Researcher: The target is ribosomal protein L7/L12 from Candidatus Karelsulcia muelleri: MKIKKIAKELVSLTVLQINELSKILHEKYGIDDISLTTNTQNPQTSAHQKTKEKVQTKFDLILKTPGQSKLAVIKLIRSLTGHGLKDSKELVDKVPSIIKSNLNKAEAELLIKEFYKIGALAELK

The starting binder is a nanobody: QVQLQESGGGLVQAGGSLRLSCAASGYSIFLLNVGWYRQAPGKEREFVAAIGTFGNAKYADSVKGRFTISRDNAKNTVYLQMNSLKPEDTAVYYCAAKDLIADDYDYWGQGTQVTVSS

This is the structural model for those sequences.
């Protein structure tokens, strides 16, 4: 892997993308974003201050469509939530439905992949 | 491959407490249902507790109110806090895990002995 390509891509990120990366590092590895910032208490004279308030760290997992394998989706929802068959079927029948609130981005993306593997479409909001 | 390692078993007096740990490696417990089973000498293995990805727990009736299952995804570990232990809780305790859409638990630890003396 070429570290130089990674560094070039990192410097091309917007401030929002850098804040999101810092949050992932903090949440997953316990790294403080203060130690990663290029700016300390010294104010930058630009409008960069406004971006940090838009970084979302918690997401809802929304089931958009169960796809063709409705039973597999019901089983996945039962395994994730611990709900009974009836409650899990209702979530699948009443799409779009909230499967779980207050997930971090990494968790939500892992679950979207699990739904995708069985033919379902889920997203985070 | 998922590998499960139990720890925390031992000898305890009736009324006492133990905390069992199940450390997983080779796979994230976030994408597994994890549970505890136990087997006393001369008896069949029986369900104790299970916890799902979102933290929902199920318990056997014999342990409700005394045992608590929990998970720590950062440590890739599931815990079983056992309070108010009774001699009938004496058993080998097994950690077990399954994929989210699997019907059966396919991954098992080696077990840890819990002995509750009267």

How does it sit, numbering each chain sequentially?

Modeller: Its loops gather around a target helix ending in S79, L80 and T81. In CDR1, F30 lies against target E107, L110 and L111, L31 meets E114, and N33 hydrogen-bonds to the S79 backbone. In CDR2, F54 nestles among target L80, T81, I99, K100 and L111, its backbone hydrogen-bonded to that of L80. In CDR3, L100 and I101 cover target L76, and D103 forms a salt bridge with K75. All structures and binding outcomes here are computed, not measured.

Researcher: With that as the baseline, would G52->E with L100->G help or hurt?

Modeller: Hurt badly, by prediction, with no reliable pose. Binder G52 only grazes target S79 and L80, whereas L100 rests on both and on L76. Removing that leucine or adding a charge could be responsible.

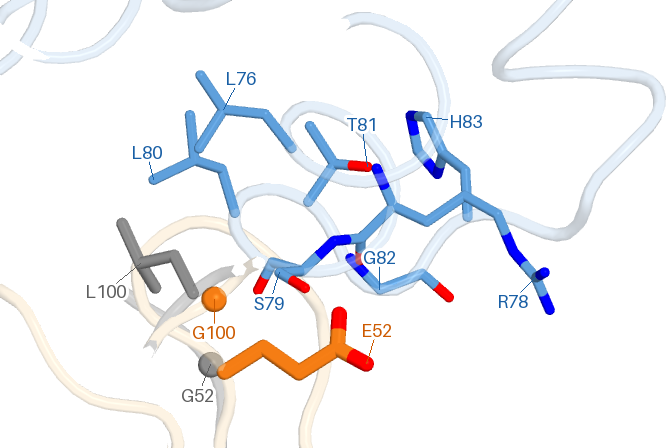
L100->G and G52->E overlaid on the baseline pose, with old side chains gray, new ones orange, and target residues including L76, S79 and L80 blue. The close-ups each come from a single predicted structure, whose polar contacts are dashed; the discussion ignores those that don't recur across predictions.

Researcher: Estimate whether F54->V improves, impairs or maintains binding.

Modeller: It is predicted to impair it severely, and the candidate cannot be placed confidently. Valine is probably too short to span target L80, I99 and L111 as the phenyl ring does.

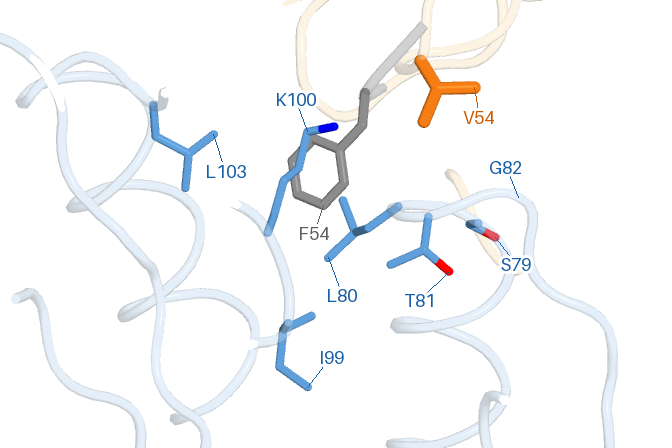
F54->V beside target L80, I99 and K100.

Researcher: Does F30->W with N56->H reduce the binder's hold?

Modeller: Yes, the predicted hold is reduced. Both new side chains keep the old contacts, but binder L31 leaves target E114, and N33 loses its bond to the S79 backbone. The added bulk may shift CDR1.

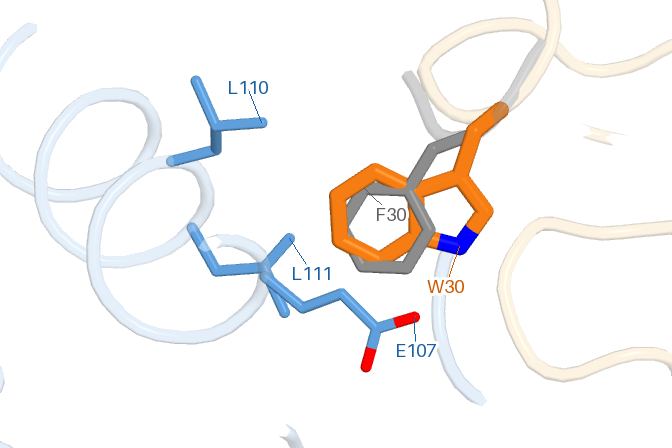
F30->W beside target E107, L110 and L111.

Researcher: Would F54->D with L100->A help or hurt?

Modeller: Hurt greatly in the model, leaving no trustworthy pose. Both original residues cover target L80. Aspartate brings charge to a largely oily patch and alanine has less reach, so both may contribute.

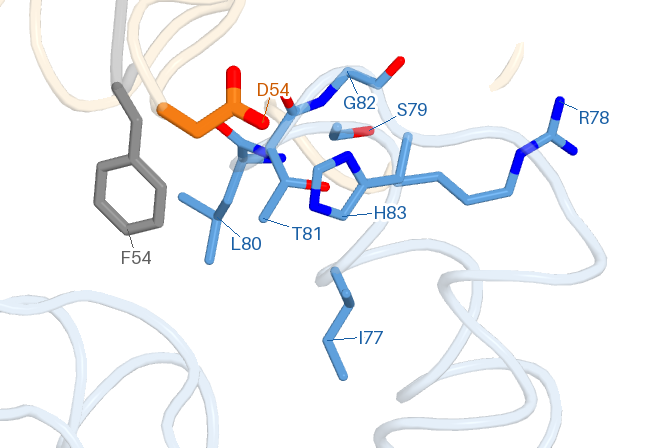
F54->D overlaid on the baseline pose, near target S79, L80 and T81.

Researcher: What is your estimate for S28->T with N56->R?

Modeller: Predicted binding improves, making this the baseline. Binder position 28 has no stable contact before or after. R56 gives up asparagine's bond to the target T81 backbone, but lies along T81 and G82 and hydrogen-bonds to H83. Binder N33 also adds a bond to S79, and I101 meets K75. Arginine's reach plausibly helps, though neither mutation is isolated.

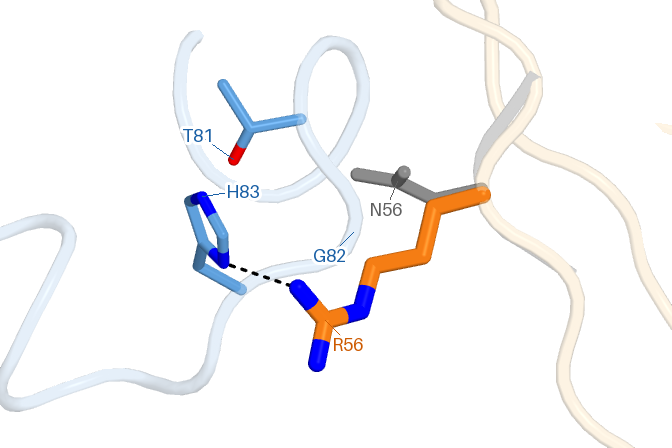
N56->R beside target T81, G82 and H83.

Researcher: Does F30->D with F54->Y loosen the hold?

Modeller: Yes, sharply, in the prediction, and no dependable pose emerges. Binder F30 lies against target E107 and L111, where aspartate could be repelled by the glutamate. Tyrosine adds a hydroxyl that may not suit the site around target L80.

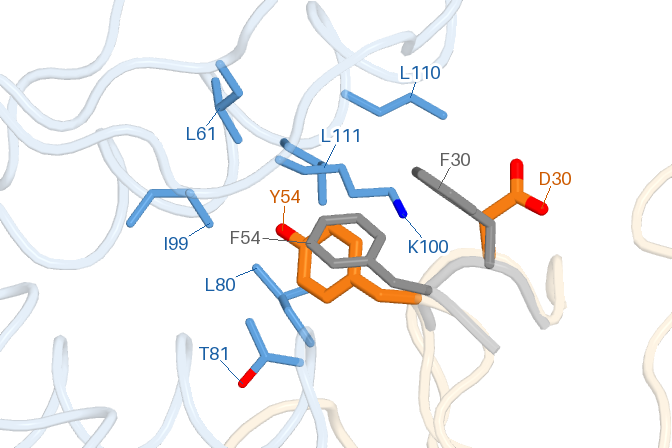
F54->Y and F30->D overlaid on the baseline pose, near target L80, K100 and L111.

Researcher: Would F30->L with G52->Q help or hurt?

Modeller: Hurt, according to the model. Binder L30 trades target L111 for L110. Q52 gains hydrogen bonds to the target backbone at R78 and G82, but binder N33 loses packing and a bond at S79, and R56 leaves T81. New hydrogen bonds need not bring a net gain.

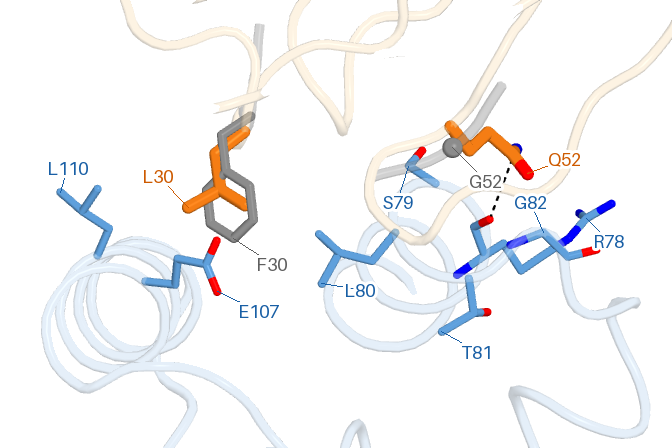
F30->L and G52->Q with target R78, G82, E107 and L110.

Researcher: Estimate the effect of F54->Y with D103->V.

Modeller: Expected binding falls steeply, and the pose is uncertain. Valine cannot keep the salt bridge to target K75, and tyrosine again alters the ring that meets L80 and L111. Their shares cannot be separated.

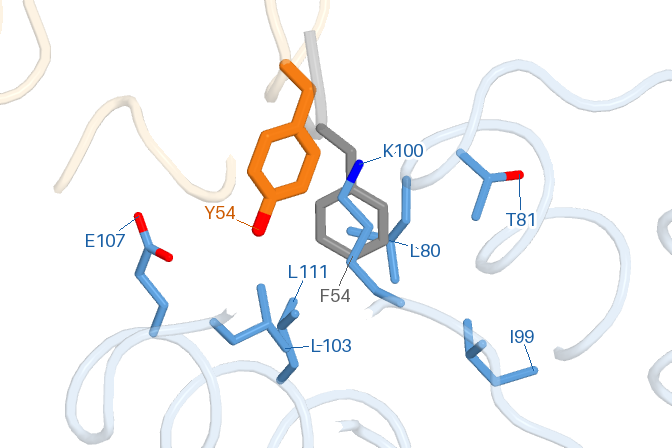
F54->Y beside target L80, K100 and L111.

Researcher: Does F30->Q with F54->Q weaken the hold?

Modeller: Yes, the modelled hold is far weaker, without a credible pose. Both binder rings touch target L111, and flexible, polar glutamines probably replace that hydrophobic packing poorly.

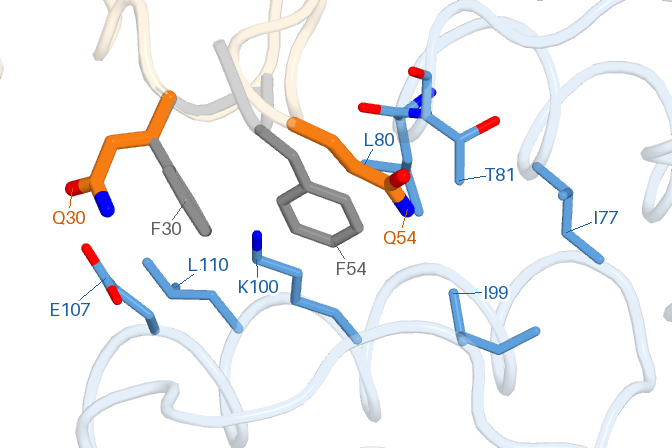
F54->Q and F30->Q overlaid on the baseline pose, near target L80, I99 and E107.

Researcher: Would Y27->L with F54->V help or hurt?

Modeller: Hurt heavily, by prediction, with no settled placement. Binder Y27 merely brushes target E114. Valine at 54 is already damaging alone, so losing that ring could explain the whole result.

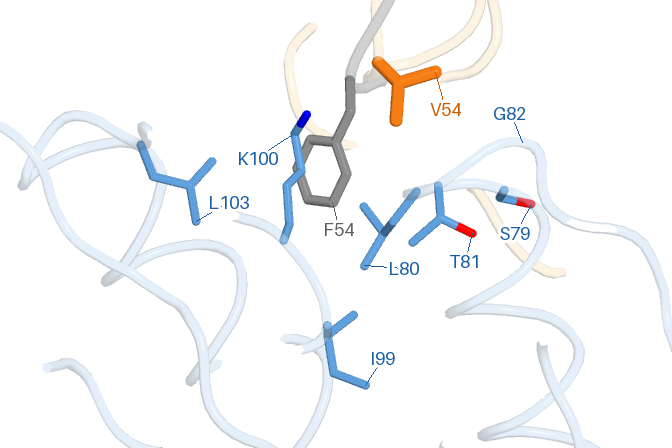
F54->V near target L80, T81 and I99.

Researcher: Does L100->H improve, impair or maintain binding?

Modeller: It greatly impairs computed binding, leaving the pose unresolved. The leucine lies across target L76, S79 and L80. A flat, more polar histidine seems a poor match for that leucine-lined helix face.

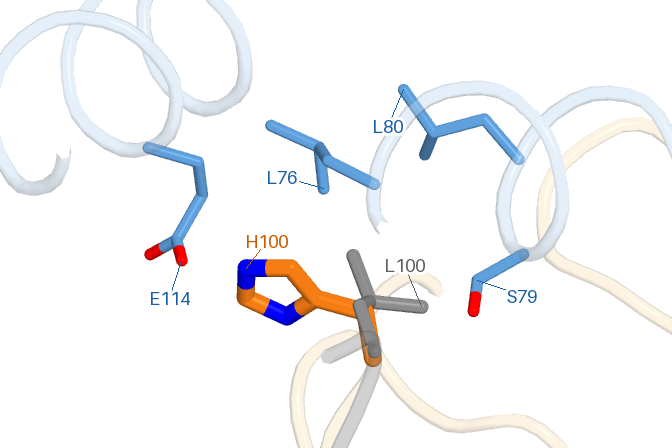
L100->H overlaid on the baseline pose, near target L76, S79 and L80.

Researcher: Does D106->A reduce the hold?

Modeller: No, the predicted hold becomes firmer, and this candidate becomes the baseline. Neither residue at binder position 106 steadily touches the target, and I101 loses its contact with target K75. The contacts don't explain the gain.

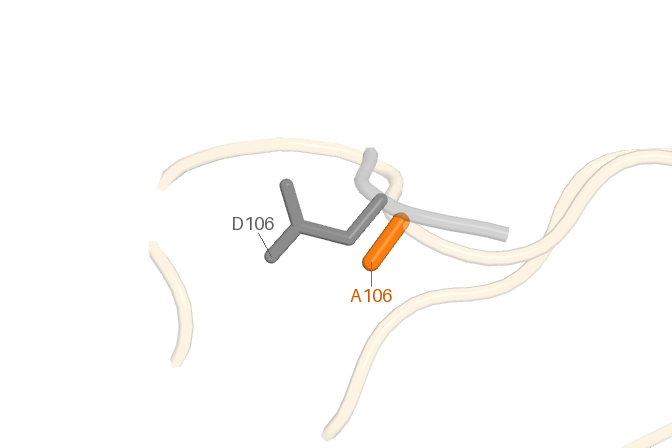
D106->A, with no target residue close enough to draw.

Researcher: Would F30->L alone help or hurt?

Modeller: Hurt, the model says. Leucine keeps target E107 but again swaps L111 for L110, while binder I101 regains K75. Phenylalanine's particular shape appears to fit this helix better.

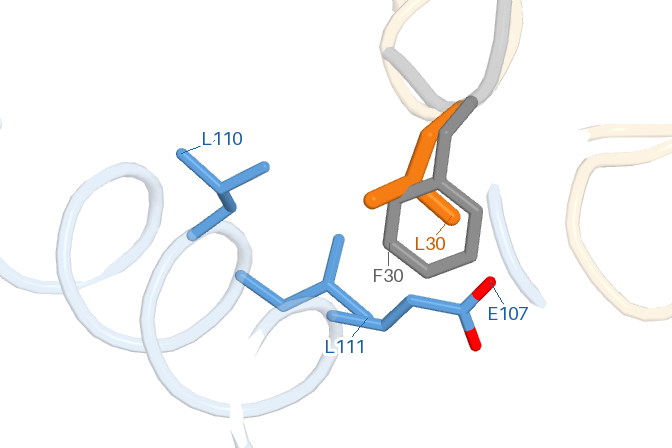
F30->L beside target E107, L110 and L111.

Researcher: What do you estimate for T53->V with F54->Y?

Modeller: Predicted binding is much worse. Binder T53 rests on target L80, whereas V53 only skims it. Y54 keeps just K100, losing the backbone bond to L80 and the rest of its packing. Binder N33 slips off S79, and R56 off T81 and H83. A new bond from binder Y27 to E114 and renewed I101 contact with K75 don't compensate. Either mutation might unseat CDR2.

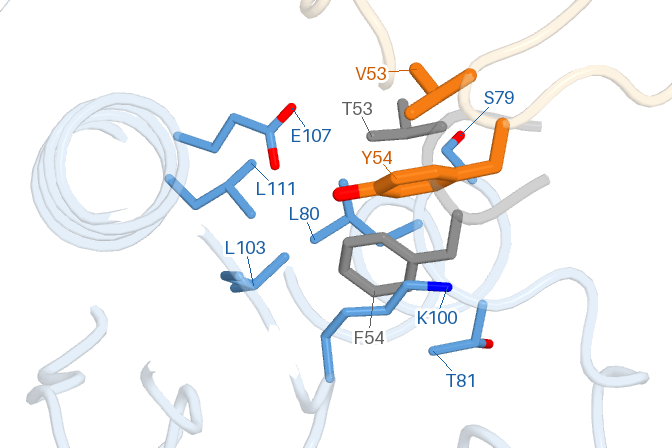
F54->Y and T53->V near target S79, L80 and K100.

Researcher: Does G52->F with R56->Y reduce the hold?

Modeller: No, the computed hold is firmer, and both mutations are kept. Where glycine hardly reaches the target, F52 covers S79, T81 and G82. Y56 retains G82 but gives up arginine's contacts with T81 and H83. Binder K98 gains a hydrogen bond to S79, while L100 leaves L80. The ring at 52 may fill spare room at the helix end, though the credit belongs to the pair.

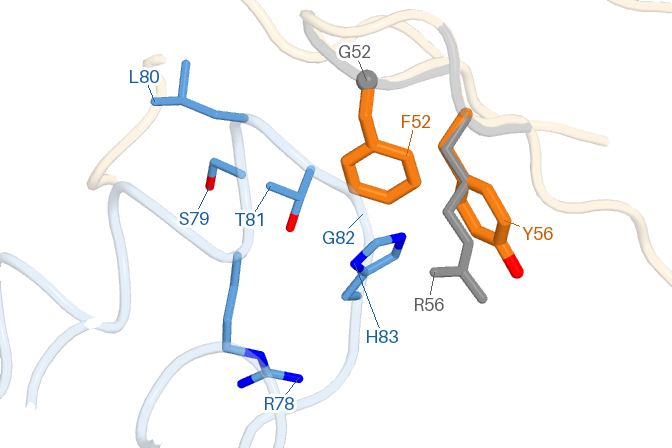
G52->F and R56->Y beside target S79, T81 and G82.

Researcher: Which design is best overall?

Modeller: That candidate, carrying S28->T, G52->F, N56->Y and D106->A relative to the start. Its predicted binding is far better than the original's, with a confidently modelled interface.

Its sequence is: QVQLQESGGGLVQAGGSLRLSCAASGYTIFLLNVGWYRQAPGKEREFVAAIFTFGYAKYADSVKGRFTISRDNAKNTVYLQMNSLKPEDTAVYYCAAKDLIADDYAYWGQGTQVTVSS

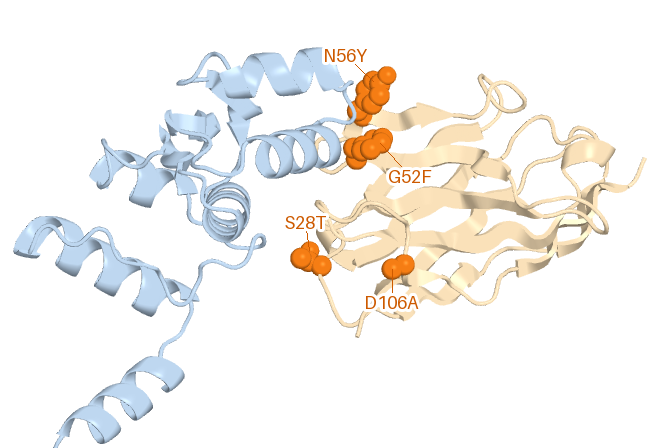
The final complex, with the target pale blue, the binder pale orange, and side chains that differ from the start as orange spheres.

Researcher: What does this target want from a binder?

Modeller: The predictions favor close hydrophobic fit: binder F54 among target L80, I99 and L111, L100 against L76 and S79, and F30 on the helix bearing E107 and L111. Single mutations support each. Around them, the best design has hydrogen bonds from binder N33 and K98 to target S79, and the salt bridge from D103 to K75. The predictions also favor F52 together with Y56 near target G82, and alanine over aspartate at binder position 106.

They argue against valine at 54, histidine at 100 and leucine at 30. Every candidate putting a more polar residue at 30 or 54, even tyrosine at 54, or shrinking L100 also fares far worse, although that evidence comes from paired mutations.